The target is UPF0235 protein ENS08_13500, from Chloroflexota.

Target sequence: MAKKEHRFVGGEGGAALAVRITPRARANEIVEVMDNGVVRIRLTASEKGDLNRALIEFLADVLGAPVDRLDIVAGETGREKLVSILDVDAAVVQQRLLNRMSG

Starting nanobody, numbered sequentially along the chain: QVQLQESGGGLVQAGGSLRLSCTYSGQISSADSIGWFRQAPGKERETVATIARGILITQYADAVKGRFTISRDNAKDTVYLEMNSLKPEDTAVYYCASLRVVGGREVVDNWGQGTQVTVSS

Predicted starting complex, target first:
């Protein structure tokens, strides 16, 4: 018998991002939003620094959202991470990422 | 809606190996994952392993680390579970499932039908 799902509150929007990070970069930047939706990001932080906090702060700035709406769901210790963003339309997230891309 | 179909289950001797396959269809984003779960008789369904679709993140239950490997072939919309060094306690119905990120966690969105794995001593 499958374990019952915990409550999911419908109606509130949110988005999830798969990100790939290049640490120790010269600047924080969105390098690419790939065709499959993966977001390539450069961060000045190192892997020995607080890479997760640096990522969350950068994305919060890009999206114009408070940091407490973002969470790292998977990939806590690596350069590839799944990020949850509460109370945001996925289309808005995509547009903001594309507008911020270097190039 | 994502649809999932498992295959590859069967009867195997302890110490043996099996490979399960999960073919899926429907809309899955790069931030979604596919997971294998199992349910032994009289027990709750438990997570075995998950793999993200767009990036290389895998997660394993402690009981299967070092023995099971999850992998994917995105060109075929297929996820595999390679099970080695099988033990009688691995006997269960194995389910493939799609997972979506909601509110800071991964939750199951859709289940497959399940495939029986029986490990004899």
């Amino acid at each position: 018998m499958a374990k019952k799902e915990h409550r999911f509150v419908g109606g509130e929007g949110g988005a999830a991002l798969a990100v790939r990070i290049t640490p120790r970069a010269r600047a924080n930047e969105i390098v690419e939003v790939m065709d499959n939706g993966v977001v390539r990001i450069r961060l000045t932080a190192s892997e020995k620094g607080d890479l997760n906090r640096a990522l969350i702060e950068f994305l919060a700035d890009v999206l114009g959202a408070p940091v407490d709406r973002l969470d790292i769901v998977a990939g806590e210790t690596g350069r590839e991470k799944l990020v949850s963003i509460l109370d945001v339309d996925a289309a808005v997230v995509q547009q903001r990422l594309l507008n911020r891309m270097s190039g | 809606q994502v649809q999932l179909q498992e295959s590859g289950g069967g009867l195997v001797q302890a110490g043996g190996s099996l490979r399960l396959s999960c073919t899926y269809s429907g809309q899955i984003s790069s931030a979604d994952s596919i997971g294998w779960f199992r349910q032994a008789p009289g027990k709750e369904r438990e997570t075995v392993a998950t793999i993200a679709r767009g990036i290389l993140i895998t997660q394993y239950a402690d009981a299967v680390k070092g023995r099971f490997t999850i992998s994917r072939d995105n060109a075929k919309d297929t996820v595999y579970l390679e099970m080695n060094s099988l033990k009688p306690e691995d006997t269960a119905v194995y389910y493939c499932a799609s997972l979506r990120v909601v509110g800071g966690r991964e939750v199951v969105d859709n289940w497959g039908q399940g495939t029986q794995v029986t490990v004899s001593s």

All structures and outcomes here are computed predictions, and none comes from an experiment.

## Step 1: A31F

What does A31F do in the binder's CDR1? Predicted binding is far weaker, so the starting design stays. A31 rests against target A16 and L17, whereas the phenylalanine variant cannot be placed with confidence. The ring probably needs more room than this spot offers.

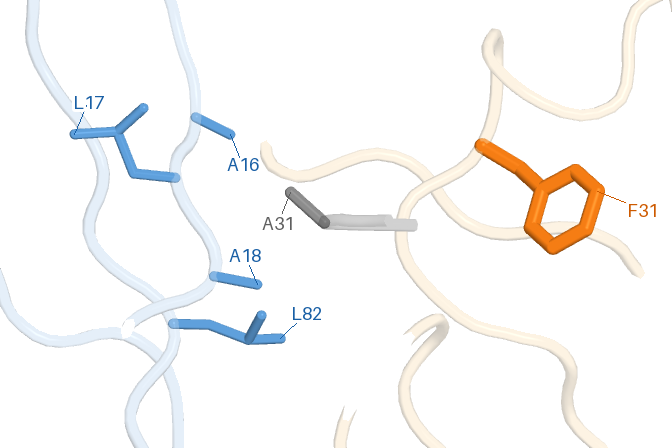
A31F laid onto the earlier pose, with the old side chain gray, the new one orange, and target A16, L17, A18 and L82 blue. Each close-up shows one of several predicted models, with close polar atoms joined by dashes; some don't hold up in repeat predictions, and the text doesn't count them.

## Step 2: S30A

How does S30A fare next door? Predicted affinity is higher, and the substitution is kept. Serine's hydrogen bond to the target's N36 backbone gives way to alanine packing against target G37. A close fit may be worth more here than a polar bond that competes with water.

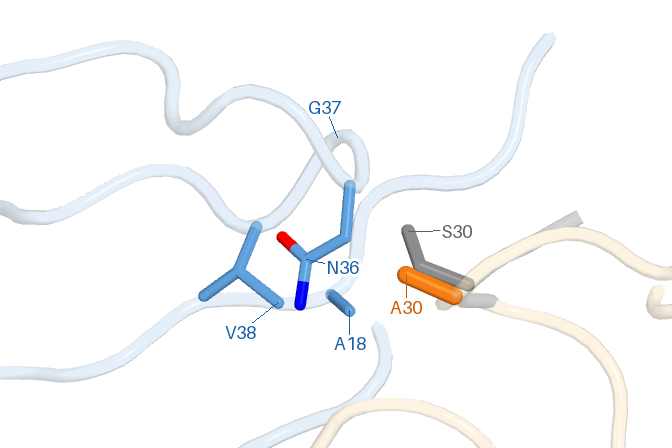
S30A beside target A18, N36, G37 and V38.

## Step 3: I55F

What if I55F puts a ring in CDR2? Predicted binding is about the same, and I55 stays. Isoleucine touches target A18, V38, E80, K81 and L82. With phenylalanine, the binder adopts another pose, where F55 meets target V33, V39, Q94, L97, L98 and M101 and its backbone bonds to Q94. The tie therefore does not show that the original site accepts a ring.

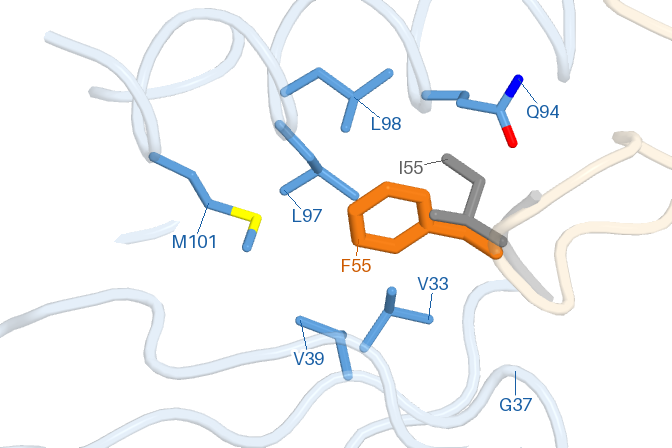
I55F, with the old binder laid onto the new pose near target V33, V39, Q94, L97, L98 and M101.

## Step 4: A30T/A31Y

Where does the CDR1 pair A30T/A31Y lead? It brings a predicted loss, and both alanines remain. Their contacts with target G37, A16 and L17 vanish as the pose changes. Both new residues bond through their backbones to target Q94, and Y31 also meets target Q95, L98 and N99. Crowding at the original site is plausible, though neither substitution can be blamed alone.

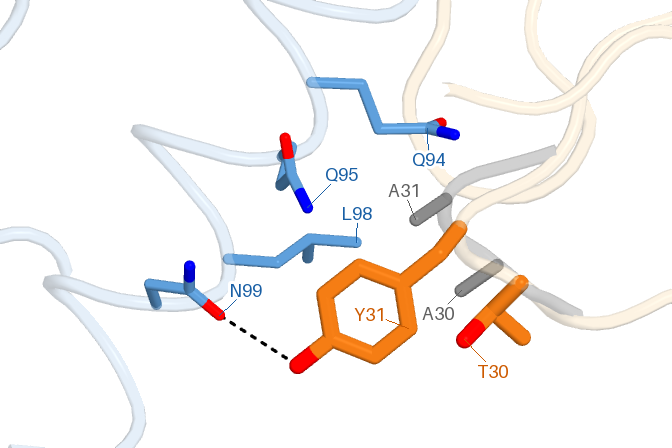
A30T/A31Y, with the old binder laid onto the new pose near target Q94, Q95, L98 and N99.

## Step 5: I57K

How does CDR2 respond to I57K? The variant is expected to be a far weaker binder and is dropped. I57 lies against target A74, G75, E80 and K81, but no reliable pose emerges with lysine. Despite the nearby glutamate, this patch seems to suit a branched hydrocarbon better than a positive charge.

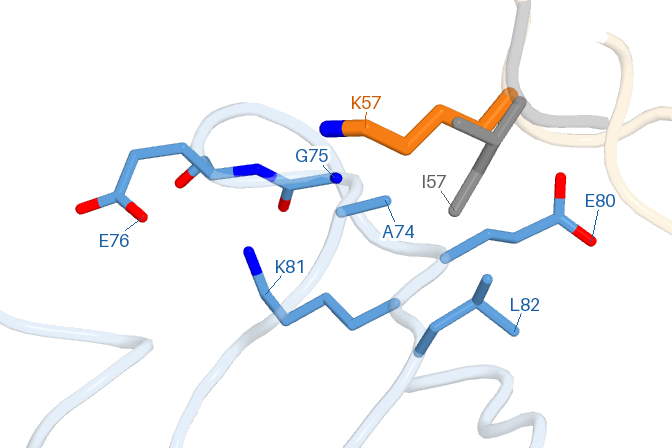
I57K laid onto the earlier pose near target A74, G75, E80 and K81.

## Step 6: V101R

What comes of V101R in CDR3? Predicted affinity is lower, so valine stays. V101 nestles among target A16, V73 and S84, while R101 only grazes target A91 in a different pose. A long, charged side chain probably fits poorly in the space valine fills.

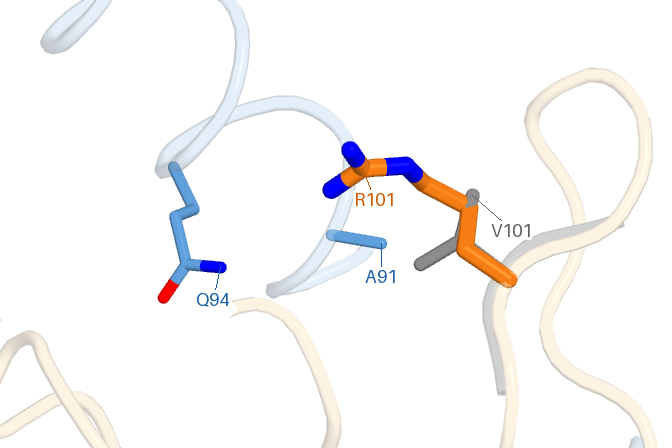
V101R, with the old binder laid onto the new pose near target A91 and Q94.

## Step 7: G104R

And G104R, farther along that loop? Predicted binding is stronger, making this the best design so far. Glycine offers a backbone hydrogen bond to target S84. Arginine instead bonds to the target's D68 backbone and forms a salt bridge with its D71. Reaching an acidic partner likely explains the benefit.

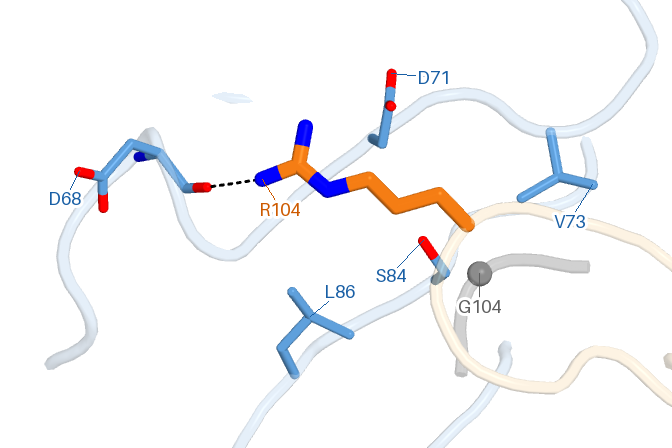
G104R beside target D68, D71 and S84.

## Step 8: E106K

What happens when E106K reverses a CDR3 charge? Predicted binding is weaker, and glutamate is retained. E106 just brushes target V73 and L82, and K106 is equally marginal against target A74 and L82. These contacts do not explain the difference.

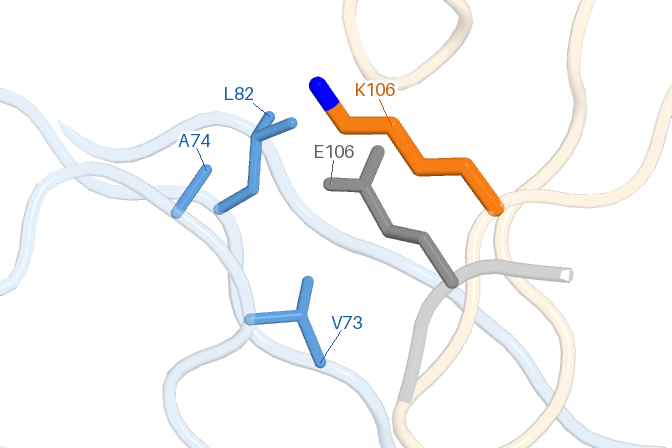
E106K near target V73, A74 and L82.

## Step 9: G103R/E106R

How does the CDR3 pair G103R/E106R compare? It gives a predicted gain, and both substitutions carry forward. Position 103 trades a backbone bond to target S84 for a hydrogen bond to the target's E12 backbone and packing against its L86. R106 only skims target V73, A74 and L82. The clearer structural change is at 103, but the two contributions cannot be separated.

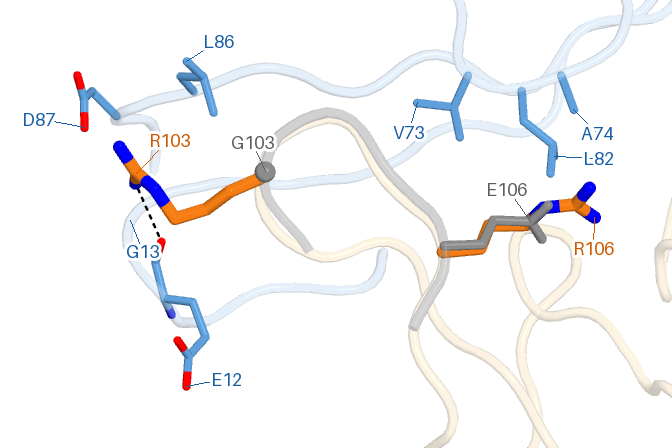
G103R/E106R with target E12, V73, A74, L82 and L86.

## Step 10: L56F

What does L56F bring to CDR2? Predicted affinity is essentially unchanged, so leucine stays. Both residues bond to target E80 through their backbones, which needs no particular side chain. The ring also leans on E80, apparently to little effect.

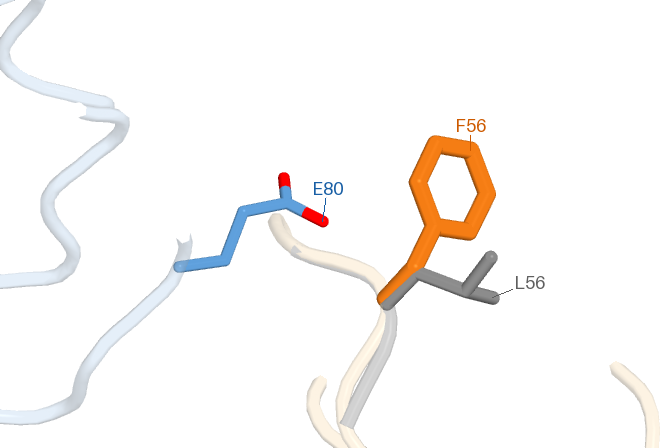
L56F beside target E80.

## Step 11: Q27D

What follows when Q27D adds an acid to CDR1? The predicted loss is large, and glutamine stays. Neither residue holds a steady contact with the target. Elsewhere, however, binder A30 and A31 lose their hold on target G37, A16 and L17, while binder D32 meets target L82. This suggests an indirect effect on how the loop sits.

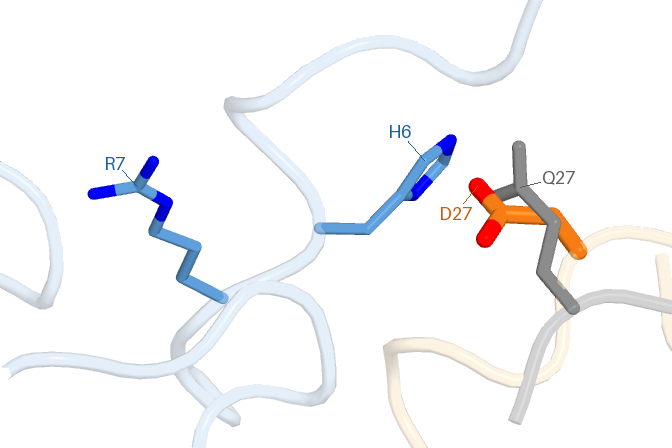
Q27D with target H6 and R7.

## Step 12: S29N

How does S29N play out in the same loop? Predicted binding holds roughly level, and serine remains. Its packing against target V9 becomes a light touch on target H6, R7 and V9. Meanwhile, binder V101 gains a backbone-to-backbone bond with target G11, so the changes may offset each other.

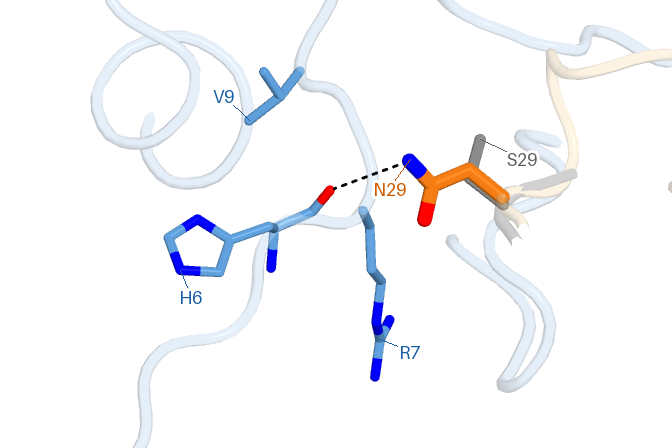
S29N near target H6, R7 and V9.

## Step 13: R106M

What is the effect of R106M in CDR3? Predicted affinity is lower, so arginine is kept. R106 lightly touches target V73, A74 and L82, whereas methionine brushes only L82. Arginine's reach or charge may help, but such faint contacts leave the reason uncertain, and E106K suggests that positive charge alone is insufficient.

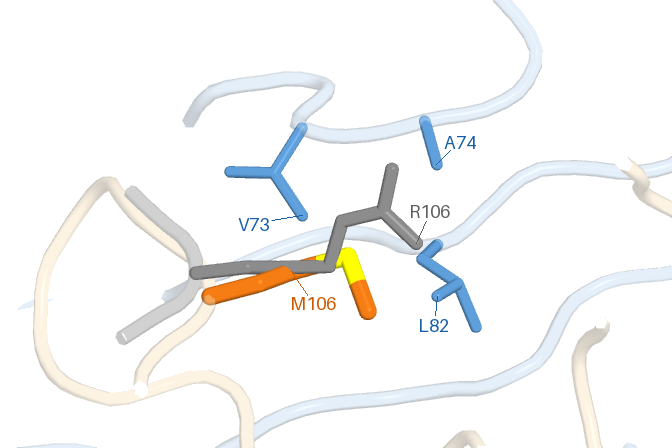
R106M near target V73, A74 and L82.

## Step 14: G54T/L56D

What does G54T/L56D do in CDR2? The variant is expected to be a stronger binder and becomes the best design so far. T54, like glycine, only grazes target R20, N36 and V38, now adding A18. D56 keeps the backbone bond to target E80, despite bringing like charges together.

Elsewhere, binder I57 loses its packing against E80, but binder S29 bonds to the target's V9 backbone, and binder A30 gains packing and a backbone-to-backbone bond with target R7. Better seating of CDR1 may explain the result, though neither substitution earns the credit alone.

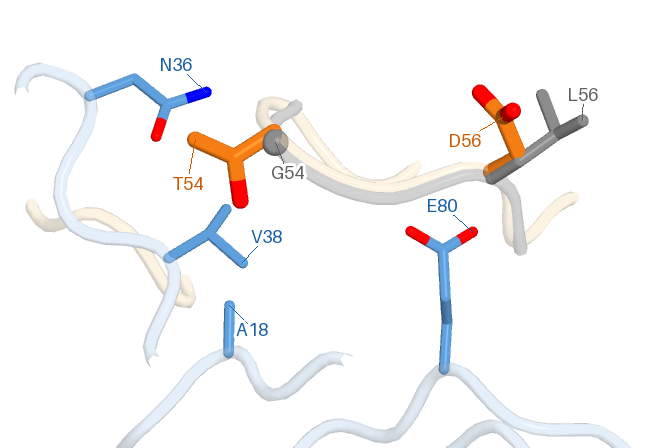
G54T/L56D with target A18, N36, V38 and E80.

## Step 15: A30Y/V102Q

How does A30Y/V102Q, spanning CDR1 and CDR3, turn out? Predicted binding is far weaker, and the pair is discarded. Y30 spreads over target H6, R7, N36 and G37 but lacks alanine's backbone bond with R7. Q102 gives up valine's contacts with target G11 and E12. Either loss could outweigh the added packing.

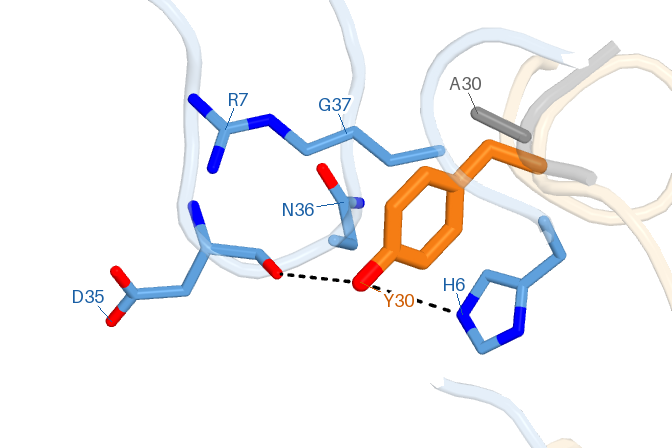
A30Y beside target H6, R7, N36 and G37.

## Step 16: D56R

What if D56R reverses a CDR2 charge? Predicted affinity hardly moves, and aspartate stays. The backbone bond to target E80 persists, and a salt bridge replaces the like-charge pairing. Together with L56F, this suggests that the backbone matters more here than the side chain, perhaps because water screens the charges.

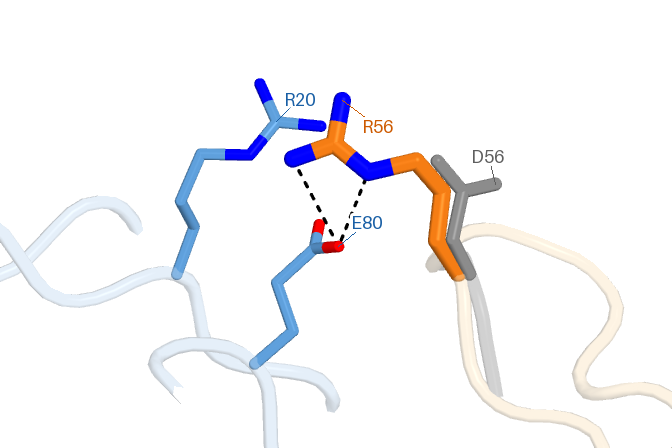
D56R near target R20 and E80.

## Step 17: A31V/T54W

What results from A31V/T54W, across CDR1 and CDR2? Predicted affinity is much lower, and neither substitution is kept. V31 loses alanine's contacts with target A16 and L17, while W54 presses on target N36 and V38, which threonine only grazes. Binder I57 gains packing on target E80, as do V101 and R106 on target L82, but binder S29 and A30 lose their bonds to target V9 and R7. Extra bulk at either position may unseat CDR1.

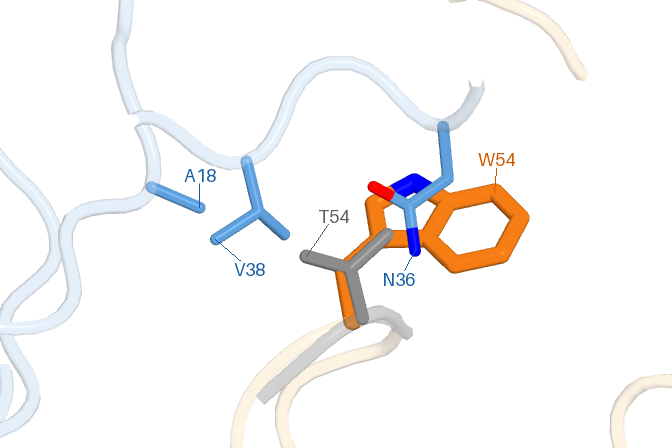
T54W beside target A18, N36 and V38.

## What this target wants from a binder

The best design overall carries S30A/G54T/L56D/G103R/G104R/E106R. Its interface is modelled with confidence, and its predicted binding is far stronger than the starting design's.

Final sequence: QVQLQESGGGLVQAGGSLRLSCTYSGQISAADSIGWFRQAPGKERETVATIARTIDITQYADAVKGRFTISRDNAKDTVYLEMNSLKPEDTAVYYCASLRVVRRRRVVDNWGQGTQVTVSS

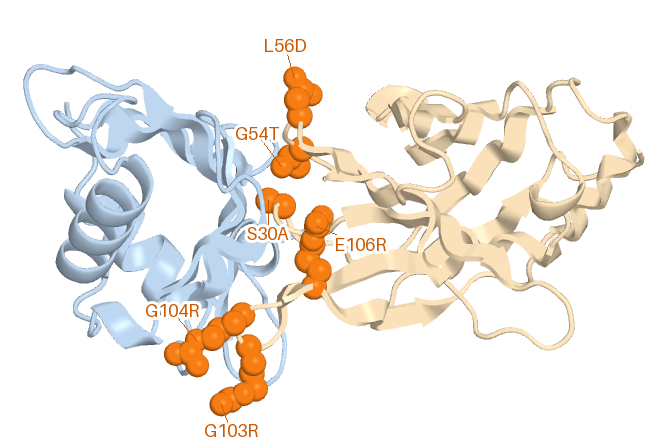
The final complex, with the target pale blue, the binder pale orange and side chains that differ from the start as orange spheres.

In CDR1, the predictions favor small residues that let the loop lie close. Binder S29 bonds to the target backbone at H6 and V9, A30 meets target R7 and G37, and A31 fits against target A16 and L17.

They also favor branched hydrophobic side chains for packing: I55 against target A18, V38 and E80 through L82, I57 against target A74, G75 and K81, V101 against target A16 and S84, and V102 against target G11 and E12. Position 56 holds target E80 through its backbone and tolerates varied side chains.

Arginine is favored at particular CDR3 positions, most clearly 104, where it pairs with target D71. R103 lies against target E12 and L86, and R106 against target V73.

The predictions argue against bulk at 31, and possibly at 30, which is enlarged only in paired substitutions. They also disfavor aspartate at 27, lysine at 57, arginine at 101, and lysine or methionine at 106. An added contact or salt bridge is no guarantee of a predicted gain, least of all when CDR1 loses its fit.